# Side-chain changes in a minibinder against a Nocardioides N-acetyltransferase

A lone tryptophan distinguished the site on the target, a GNAT superfamily N-acetyltransferase from Nocardioides. The site also included a largely hydrophobic N-terminal strand and a helical surface rich in arginine. All structures and outcomes described here were model predictions, and experiments might show different effects on binding.

Target sequence: MDAMVVRNLRPGDEQAVAALVASCSEECLRDRFFGVVADPVARLAAQVREAVWEGCATAAFGYGDVMVALAVGLPDRSGTTWDLGLLVCDEWQGVGVGTLLLHRLVSEAESAGALPVALVEAANARARRLARRLHRSRRGCSLRVEIA

Starting minibinder, 67 residues: MDLLDLIEVEEPVELLSVEDDGDFILVEFRVGRKRYEIEIPKSFIATIVLPPGKSENDVEIILRRRR

Modelled complex:
Amino acid sequence: MDAMVVRNLRPGDEQAVAALVASCSEECLRDRFFGVVADPVARLAAQVREAVWEGCATAAFGYGDVMVALAVGLPDRSGTTWDLGLLVCDEWQGVGVGTLLLHRLVSEAESAGALPVALVEAANARARRLARRLHRSRRGCSLRVEIA
Amino acid sequence: MDLLDLIEVEEPVELLSVEDDGDFILVEFRVGRKRYEIEIPKSFIATIVLPPGKSENDVEIILRRRR
């Protein structure tokens, strides 16, 4: 069975990030964090724990309820902007899951009255292609992309 | 292709619109008072459900590869 389930995360779901990190290459993780981090599982779990209460976290789950993609949106101190982050395991890249998750987060940020912002490295061609896709596909999207 | 072949909803989910967006379809739907807008790759067939006993925020989108 080759089905995926996409849903928003709830308190307790941060436990699922370990499987996602385990399925990601080192390059994938470096792209997500703009470098090497000592404990990517702890970092992502903390982001999810905050996002389920203060922002939004949404994810895709594959066979056996294994998390294969995660998008988190976290408000700044004033609540004026949400910083968006996306991690898609290498196997599931390029099939549109990232676009789906980010578009959902943009809608959640807009509903909260916040400007969604994604920071993208200039060298990260995959992330830049995704950002261009979001801007081309629907003009109602307010996503602001900042190049680092 | 008929865009409605790519998307199915189950009560109480109400489908509001489906638009062609290239390699994606743009889907708008509602559950109670909450309105959703999502883009779904045409490589998938999607079913949108609200599991029993869940709130409007706990909608699930089930994606199967069309191939």
């Amino acid at each position: 069975m080759d089905a995926m389930v996409v849903r928003n995360l709830r308190p307790g779901d941060e436990q699922a990030v370990a499987a996602l990190v385990a399925s990601c290459s080192e390059e994938c993780l470096r792209d997500r964090f703009f470098g090497v981090v000592a404990d990517p599982v702890a970092r992502l779990a903390a982001q999810v724990r905050e996002a389920v209460w203060e922002g939004c976290a949404t994810a895709a789950f594959g066979y056996g309820d294994v998390m294969v993609a995660l998008a988190v949106g976290l408000p700044d101190r004033s609540g004026t902007t949400w910083d968006l982050g996306l991690l898609v395991c290498d196997e599931w890249q390029g099939v549109g899951v990232g676009t789906l998750l980010l578009h959902r987060l943009v809608s959640e940020a807009e509903s909260a009255g916040a400007l969604p912002v994604a920071l993208v490295e200039a060298a990260n061609a995959r992330a830049r292609r995704l950002a261009r896709r979001l801007h081309r596909s629907r003009r109602g999207c307010s996503l602001r992309v900042e190049i680092a | 292709m008929d865009l409605l072949d790519l998307i199915e909803v189950e009560e109480p989910v109400e489908l509001l619109s489906v638009e062609d967006d290239g390699d994606f379809i743009l889907v708008e739907f509602r559950v109670g008072r909450k309105r959703y807008e999502i883009e779904i790759p045409k490589s998938f067939i999607a079913t949108i459900v609200l599991p029993p006993g869940k709130s409007e925020n706990d909608v699930e989108i089930i994606l199967r590869r069309r191939r």

In the starting model, the binder's last strand paired with the target's N-terminal strand, while its central strands lay against the target's helices. Each variant was made from the best design so far, termed the baseline, and compared with it. Mutated residues always belonged to the binder, and their contact partners to the target.

## 1. Asp21 to Asn, Glu37 to Ala and Leu63 to Trp

Asp21 had formed a salt bridge with the target's Arg133, Glu37 had contacted His103, Ser107 and Arg138, and Leu63 had paired with Met4. The modelled interface deteriorated sharply, and the binder could not be placed reliably. Lost charge pairing or crowding by tryptophan may have been responsible.

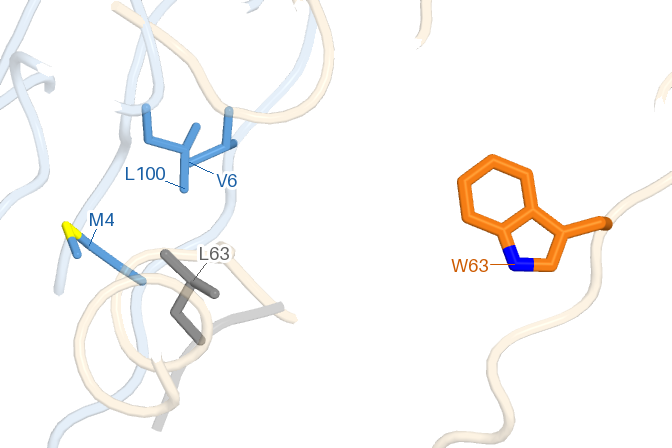
Leu63 to Trp, overlaid on the baseline pose, with the old side chain gray, the new one orange and the target's Met4, Val6 and Leu100 blue. In every panel, a dashed line is a polar contact in that particular model; only those that persist from model to model count as bonds in the text.

## 2. Thr47 to Arg

Thr47, in the binder's fifth strand, had made no lasting contact with the target. The predicted effect was strongly negative, and no dependable binding mode emerged. The contacts did not explain this result.

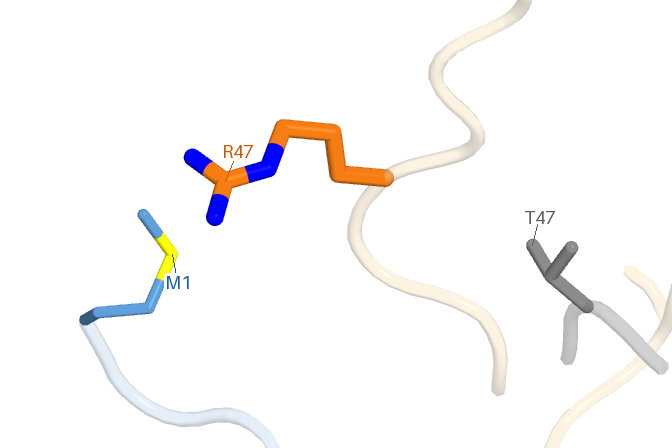
Thr47 to Arg near the target's Met1, overlaid on the baseline pose.

## 3. Phe24 to Gln, Lys34 to Tyr and Leu63 to Ile

Phe24 had rested against the target's Gly96, Thr99 and Arg133, Lys34 had formed a salt bridge with Glu108, and Leu63 had lain against Met4. This variant underperformed in silico. Gln24 hydrogen-bonded to His103 and Ile63 additionally reached Val6 and Leu100, but Tyr34 found no steady partner, and the binder's Asp21 released Arg133. The lost aromatic packing and salt bridges probably outweighed the gains.

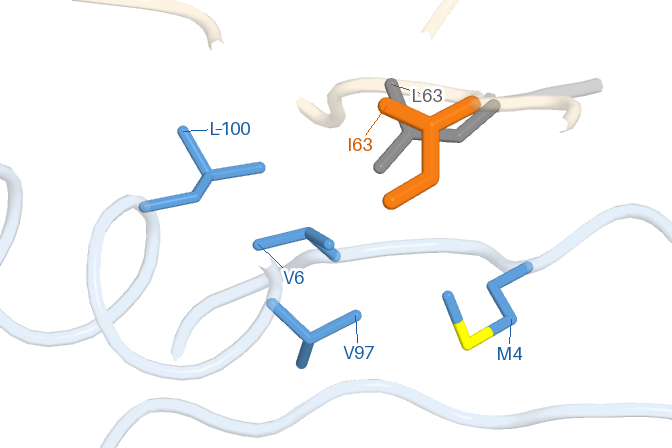
Leu63 to Ile with the target's Met4, Val6, Val97 and Leu100.

## 4. Glu60 to Lys

Glu60, in the binder's last strand, had lain across the target's Val5 and Arg7. Reversing its charge gave a poorer predicted binder. Lysine kept those neighbours, but the binder's Tyr36 lost contact with Arg104, and its Asp58 with Arg10. A positive charge beside Arg7 was plausibly unfavorable.

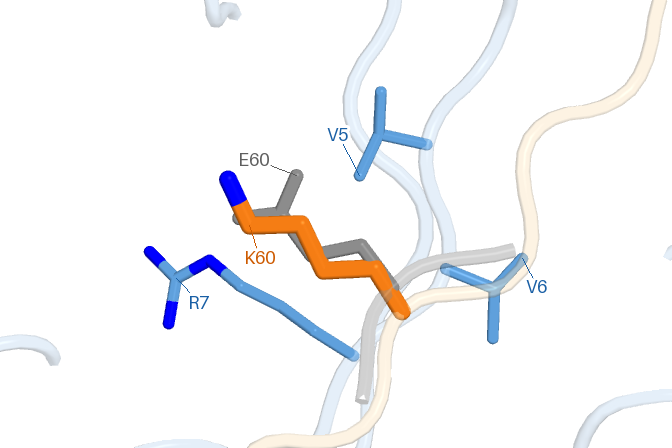
Glu60 to Lys beside the target's Val5, Val6 and Arg7.

## 5. Tyr36 to Trp and Arg65 to Trp

Tyr36 had leaned on the target's Arg104, while Arg65 had touched Trp92 and formed a salt bridge with Asp2. The modelled interface improved, and this variant became the baseline. Trp36 stayed against Arg104, and Trp65 gave up Asp2 to sit against Trp92 and Val95. An indole ring may have suited that hydrophobic patch, although neither mutation was tested alone.

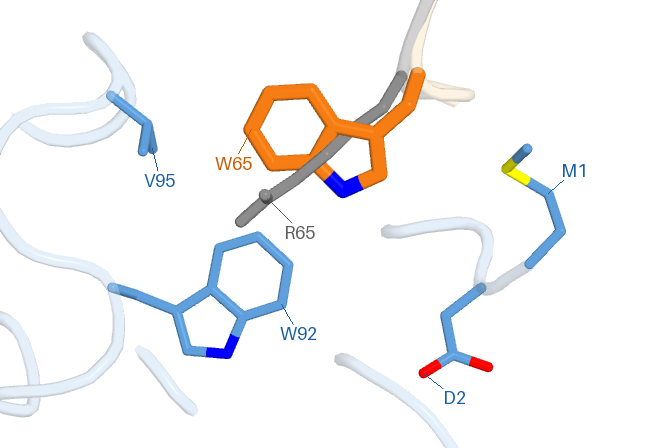
Arg65 to Trp with the target's Met1, Asp2, Trp92 and Val95.

## 6. Phe44 to Leu

Phe44, in the fifth strand, had packed against the target's Met4. The variant was a much poorer predicted binder, with no well-defined position on the target. Since leucine is also hydrophobic, the size or flat shape of the ring probably mattered.

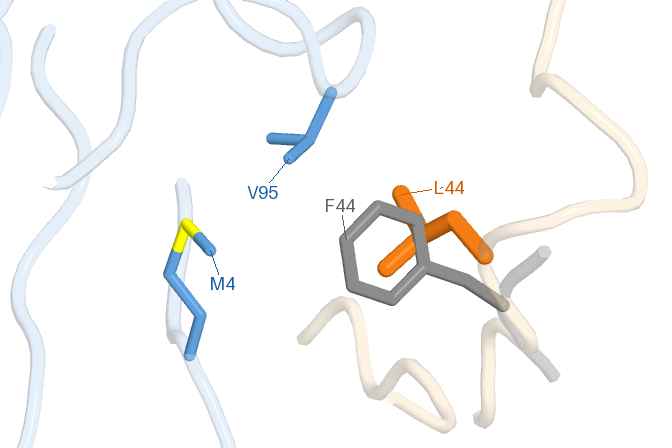
Phe44 to Leu near the target's Met4 and Val95, overlaid on the baseline pose.

## 7. Lys34 to Arg, Ile38 to Leu and Leu63 to Ile

Lys34 had paired with the target's Glu108, Ile38 had touched Arg104, and Leu63 had rested on Met4. The predicted effect was negative. Arg34 kept the salt bridge, and both Leu38 and Ile63 added contact with Leu100. However, the binder's Phe44 shifted from Met4 to Val95 and Val97, its Phe24 left Gly96, and its Asp58 left Arg10. These conservative mutations may together have disturbed the wider fit.

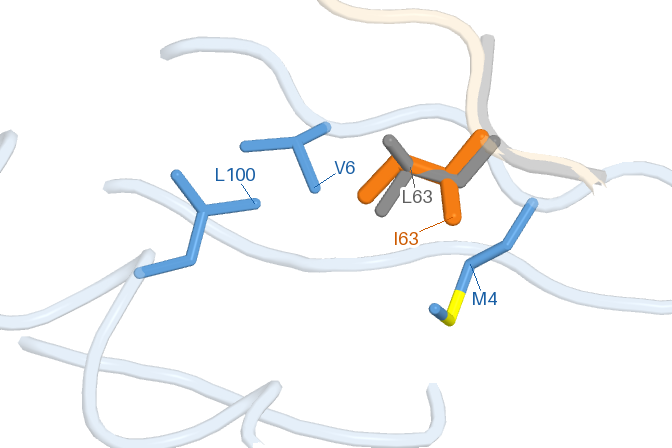
Leu63 to Ile with the target's Met4, Val6 and Leu100.

## 8. Lys34 to Arg, Val59 to Tyr and Ile61 to Val

Lys34 had paired with the target's Glu108, loop residue Val59 had grazed Val6 and Arg7, and Ile61 had shared a backbone hydrogen bond with Val6. The variant underperformed badly in silico and yielded no reliable complex. A bulkier loop beside a smaller strand residue might have upset the strand pairing.

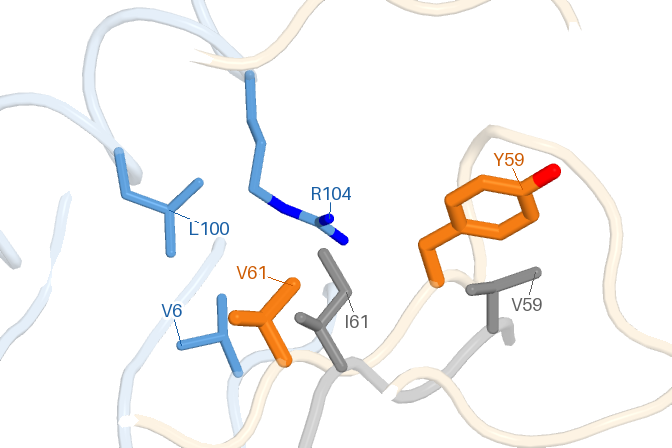
Ile61 to Val and Val59 to Tyr with the target's Val6, Leu100 and Arg104.

## 9. Ile62 to Val

Ile62, in the last strand, had only brushed the target's Ala3, Met4 and Val5. Shortening it gave a better predicted binder, which became the baseline. Val62 remained in light contact with Met4 and Val5, while the binder's Glu19 gained contact with Arg138. These small differences offered no clear explanation.

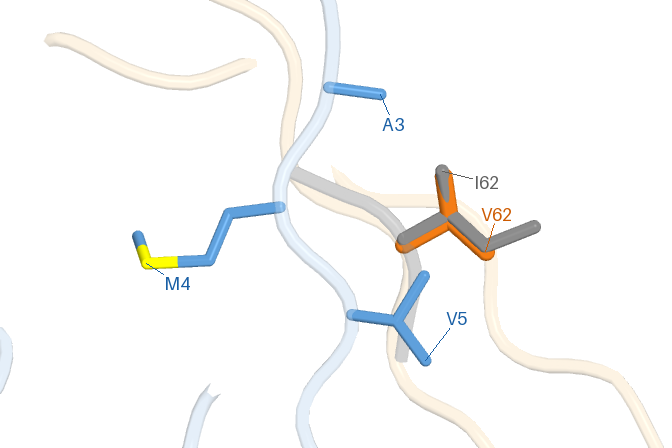
Ile62 to Val beside the target's Ala3, Met4 and Val5.

## 10. Pro12 to Gly

Pro12 lay in a binder loop with no persistent target contact. The modelled interface was essentially unchanged, and the baseline was retained. Glycine also found no partner, suggesting that this position contributed little to the interface.

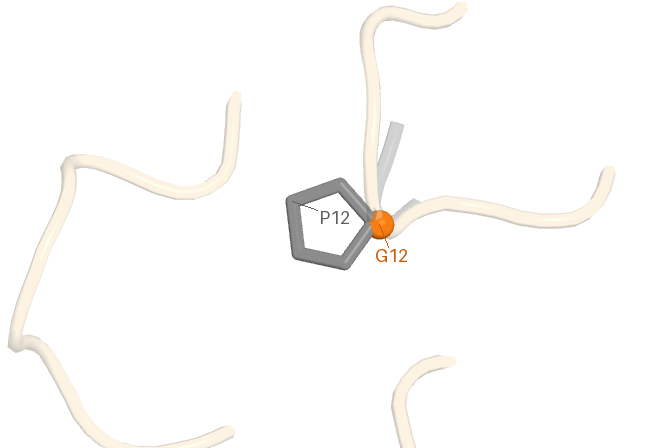
Pro12 to Gly, with no target residue close enough to be drawn.

## 11. Asp20 to Ile, Glu37 to Met and Arg64 to Ala

Asp20 had grazed the target's Arg138, and Arg64 had rested on Ala3. Glu37 had hydrogen-bonded to His103, touched Arg139 and made a backbone hydrogen bond with Ser107. The modelled interface deteriorated greatly. Met37 still touched Arg139 and had backbone hydrogen bonds with His103 and Ser107, Ile20 stayed marginal, and Ala64 merely brushed Met1 and Asp2. Removing acidic groups near target arginines, or losing the Ala3 contact, may have been costly.

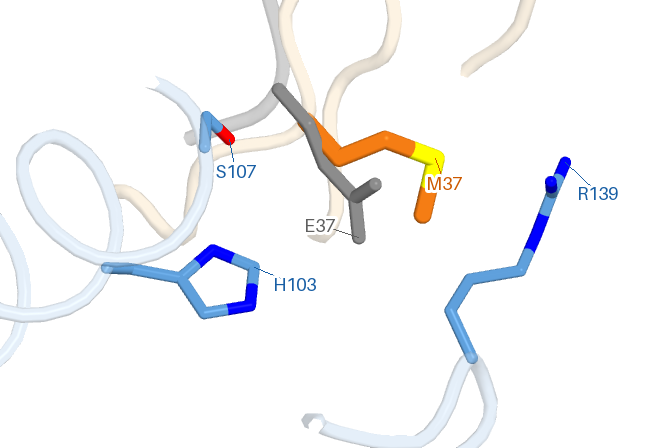
Glu37 to Met with the target's His103, Ser107 and Arg139.

## 12. Glu37 to Asp, Glu39 to Trp and Val62 to Ile

Glu37 had contacted the target's His103, Ser107 and Arg139. Glu39, also in the fourth strand, had touched His103, paired with Arg133 and hydrogen-bonded to Ser137, while Val62 had skimmed Met4 and Val5. This variant outperformed the baseline in silico and replaced it, thereby restoring the original Ile62.

Trp39 lay against Thr99, His103, Arg133, Leu134 and Ser137, Asp37 made a backbone hydrogen bond with Arg104, and Ile62 remained peripheral. The binder's Ile38 and Ile61 gained packing against Leu100 and Val6, respectively. A broad ring spanning the target's helices was a plausible source of the gain, but its contribution was not isolated.

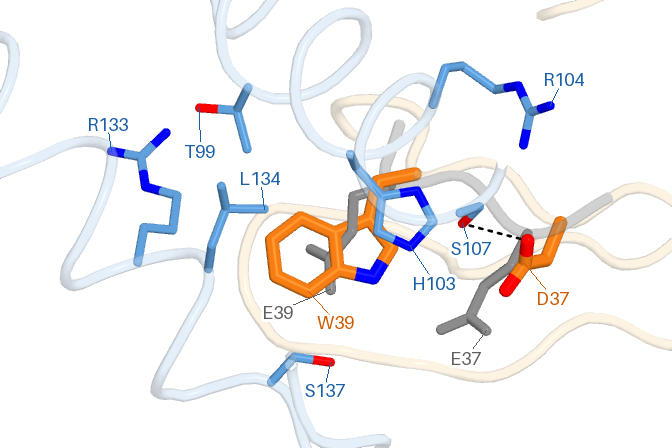
Glu39 to Trp and Glu37 to Asp with the target's Thr99, His103, Arg104, Ser107, Arg133, Leu134 and Ser137.

## 13. Asp37 to Ile and Trp65 to Arg

Asp37 had made a backbone hydrogen bond with the target's Arg104, and Trp65 had covered Trp92 and Val95. The predicted effect was severely negative, leaving no trustworthy pose. Arginine had been tolerated at position 65 in the starting design, so losing the acid at position 37 may have compounded the loss of the ring.

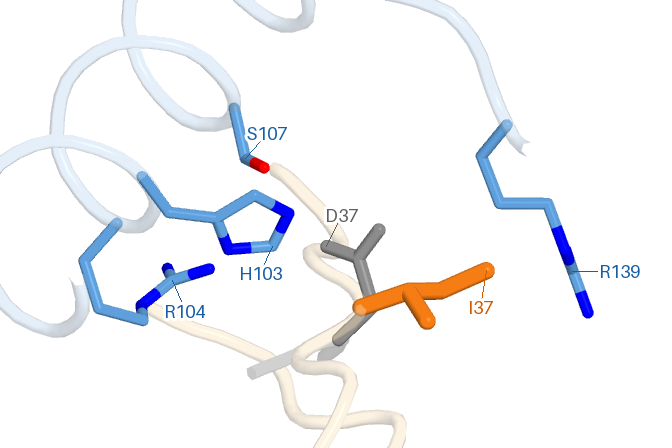
Asp37 to Ile near the target's His103, Arg104, Ser107 and Arg139, overlaid on the baseline pose.

## 14. Phe24 to Leu, Ile38 to Glu and Pro41 to Trp

Phe24 had contacted the target's Gly96, Thr99 and Arg133, Ile38 had met Leu100 and Arg104, and Pro41 had sat against Gly96. A far poorer predicted binder resulted, and its placement was uncertain. Possible causes included the missing phenyl ring, a charge beside Leu100 and excess bulk against Gly96.

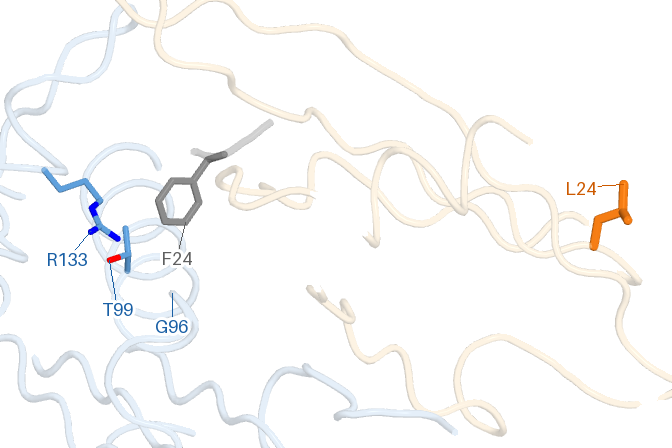
Phe24 to Leu near the target's Gly96, Thr99 and Arg133, overlaid on the baseline pose.

## 15. Phe44 to Met, Asn57 to His and Ile62 to Leu

In this baseline, Phe44 had lightly touched the target's Met4 and Val95, Asn57 had hydrogen-bonded to Asn8, and Ile62 had brushed Met4 and Val5. The modelled interface deteriorated markedly, with no settled arrangement of the chains. As in variant 6, removing the Phe44 ring may have mattered, though the other mutations could have contributed.

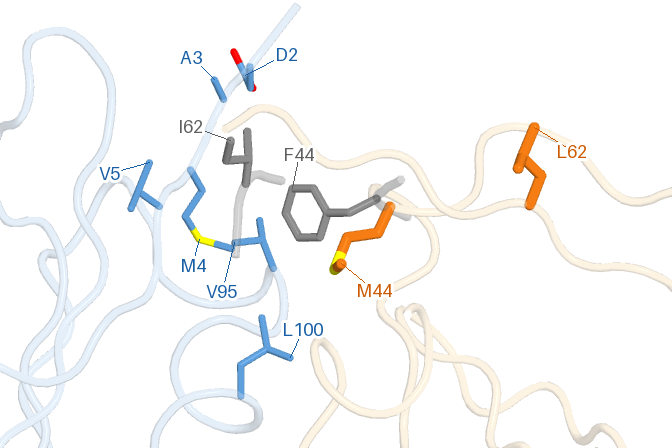
Phe44 to Met and Ile62 to Leu near the target's Asp2 through Val5, Val95 and Leu100, overlaid on the baseline pose.

## 16. Leu63 to Glu

Leu63 had engaged the target's Met4 through both backbone hydrogen bonding and side-chain packing. In silico, the variant underperformed by a wide margin and could not be positioned with confidence. Burying a carboxylate in these hydrophobic surroundings was probably too costly.

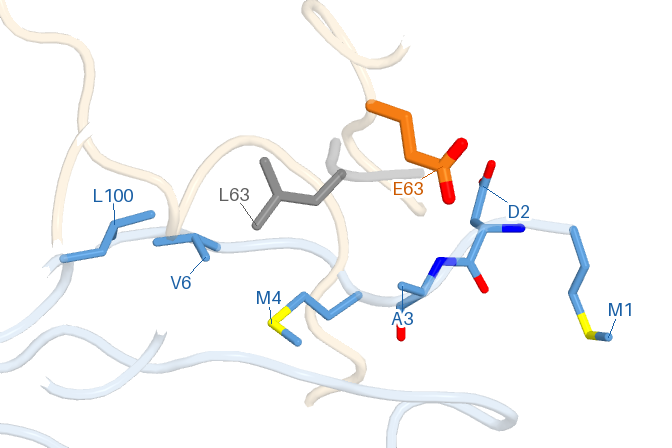
Leu63 to Glu near the target's Met1 through Met4, Val6 and Leu100, overlaid on the baseline pose.

## 17. Glu28 to Gln and Asp58 to Glu

Glu28, in the third strand, had formed a salt bridge with the target's Arg139, as had loop residue Asp58 with Arg10. The predicted effect was large and negative, and no convincing complex was obtained. Neutralizing one acid and lengthening the other may have disrupted pairings that depended on both charge and reach.

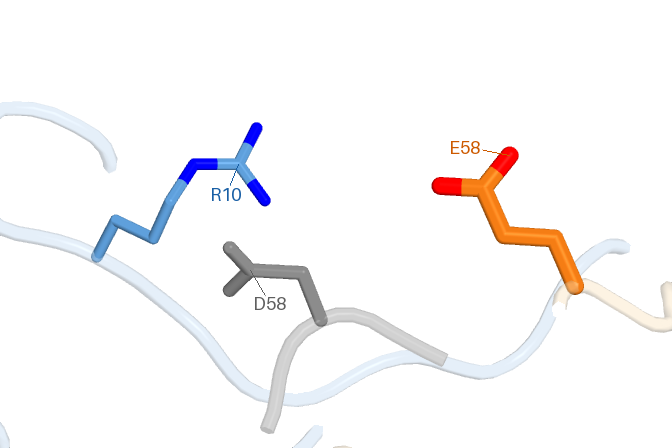
Asp58 to Glu near the target's Arg10, overlaid on the baseline pose.

## 18. Asp21 to Ser, Phe24 to Thr and Ile62 to Leu

Asp21 had hydrogen-bonded to the target's Ser137, Phe24 had covered Gly96, Thr99 and Arg133, and Ile62 had grazed Met4 and Val5. This was a much poorer predicted binder, lacking a reliable pose. Every variant that removed the Phe24 ring fared worse, which suggested a role for it, although each carried other mutations.

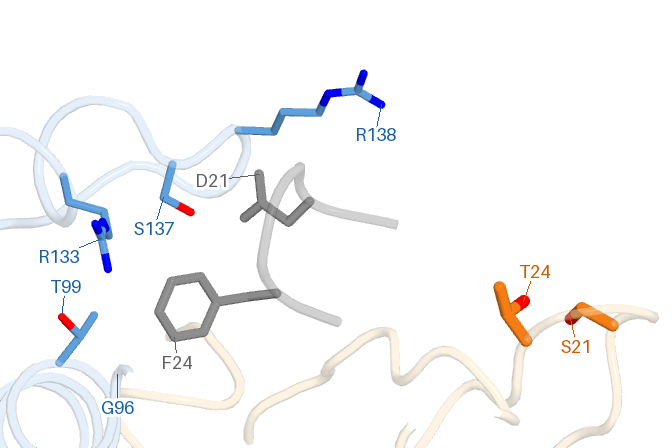
Phe24 to Thr and Asp21 to Ser near the target's Gly96, Thr99, Arg133, Ser137 and Arg138, overlaid on the baseline pose.

## The final design and what the predictions favored

Variant 12 was the best overall, a far better predicted binder than the starting design, with a confidently modelled interface. It carried Tyr36 to Trp, Glu37 to Asp, Glu39 to Trp and Arg65 to Trp.

Final sequence: MDLLDLIEVEEPVELLSVEDDGDFILVEFRVGRKRWDIWIPKSFIATIVLPPGKSENDVEIILRWRR

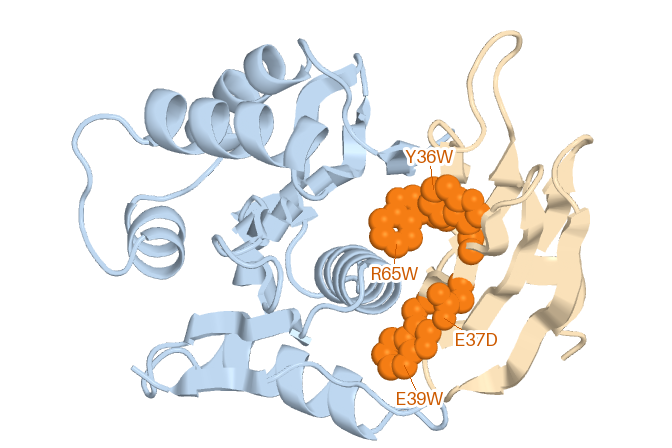
The final complex, with the target pale blue, the binder pale orange and the side chains that differ from the start as orange spheres.

The predictions favored a binder strand paired with the target's N-terminal strand, with the binder's hydrophobic Ile61 and Leu63 against Val6 and Met4. They also favored large aromatic side chains on the binder: Trp65 against Trp92 and Val95, Trp36 against Arg104, Trp39 across His103 and Arg133, and Phe24 over Gly96 and Thr99. The evidence for these rings came from combined mutations, whereas a single mutation supported keeping Phe44.

Around this core, the favored binder complemented the target's charges, setting Glu19 and Glu28 against Arg139, Asp58 against Arg10 and Lys34 against Glu108, and keeping acids at positions 37 and 60. The clearest binder changes to avoid were glutamate at position 63, lysine at 60, leucine at 44 and, for unexplained reasons, arginine at 47. Variants with isoleucine at 63 made extra hydrophobic contacts yet underperformed, so the predictions appeared to favor added packing where the surrounding aromatic contacts and salt bridges were largely preserved.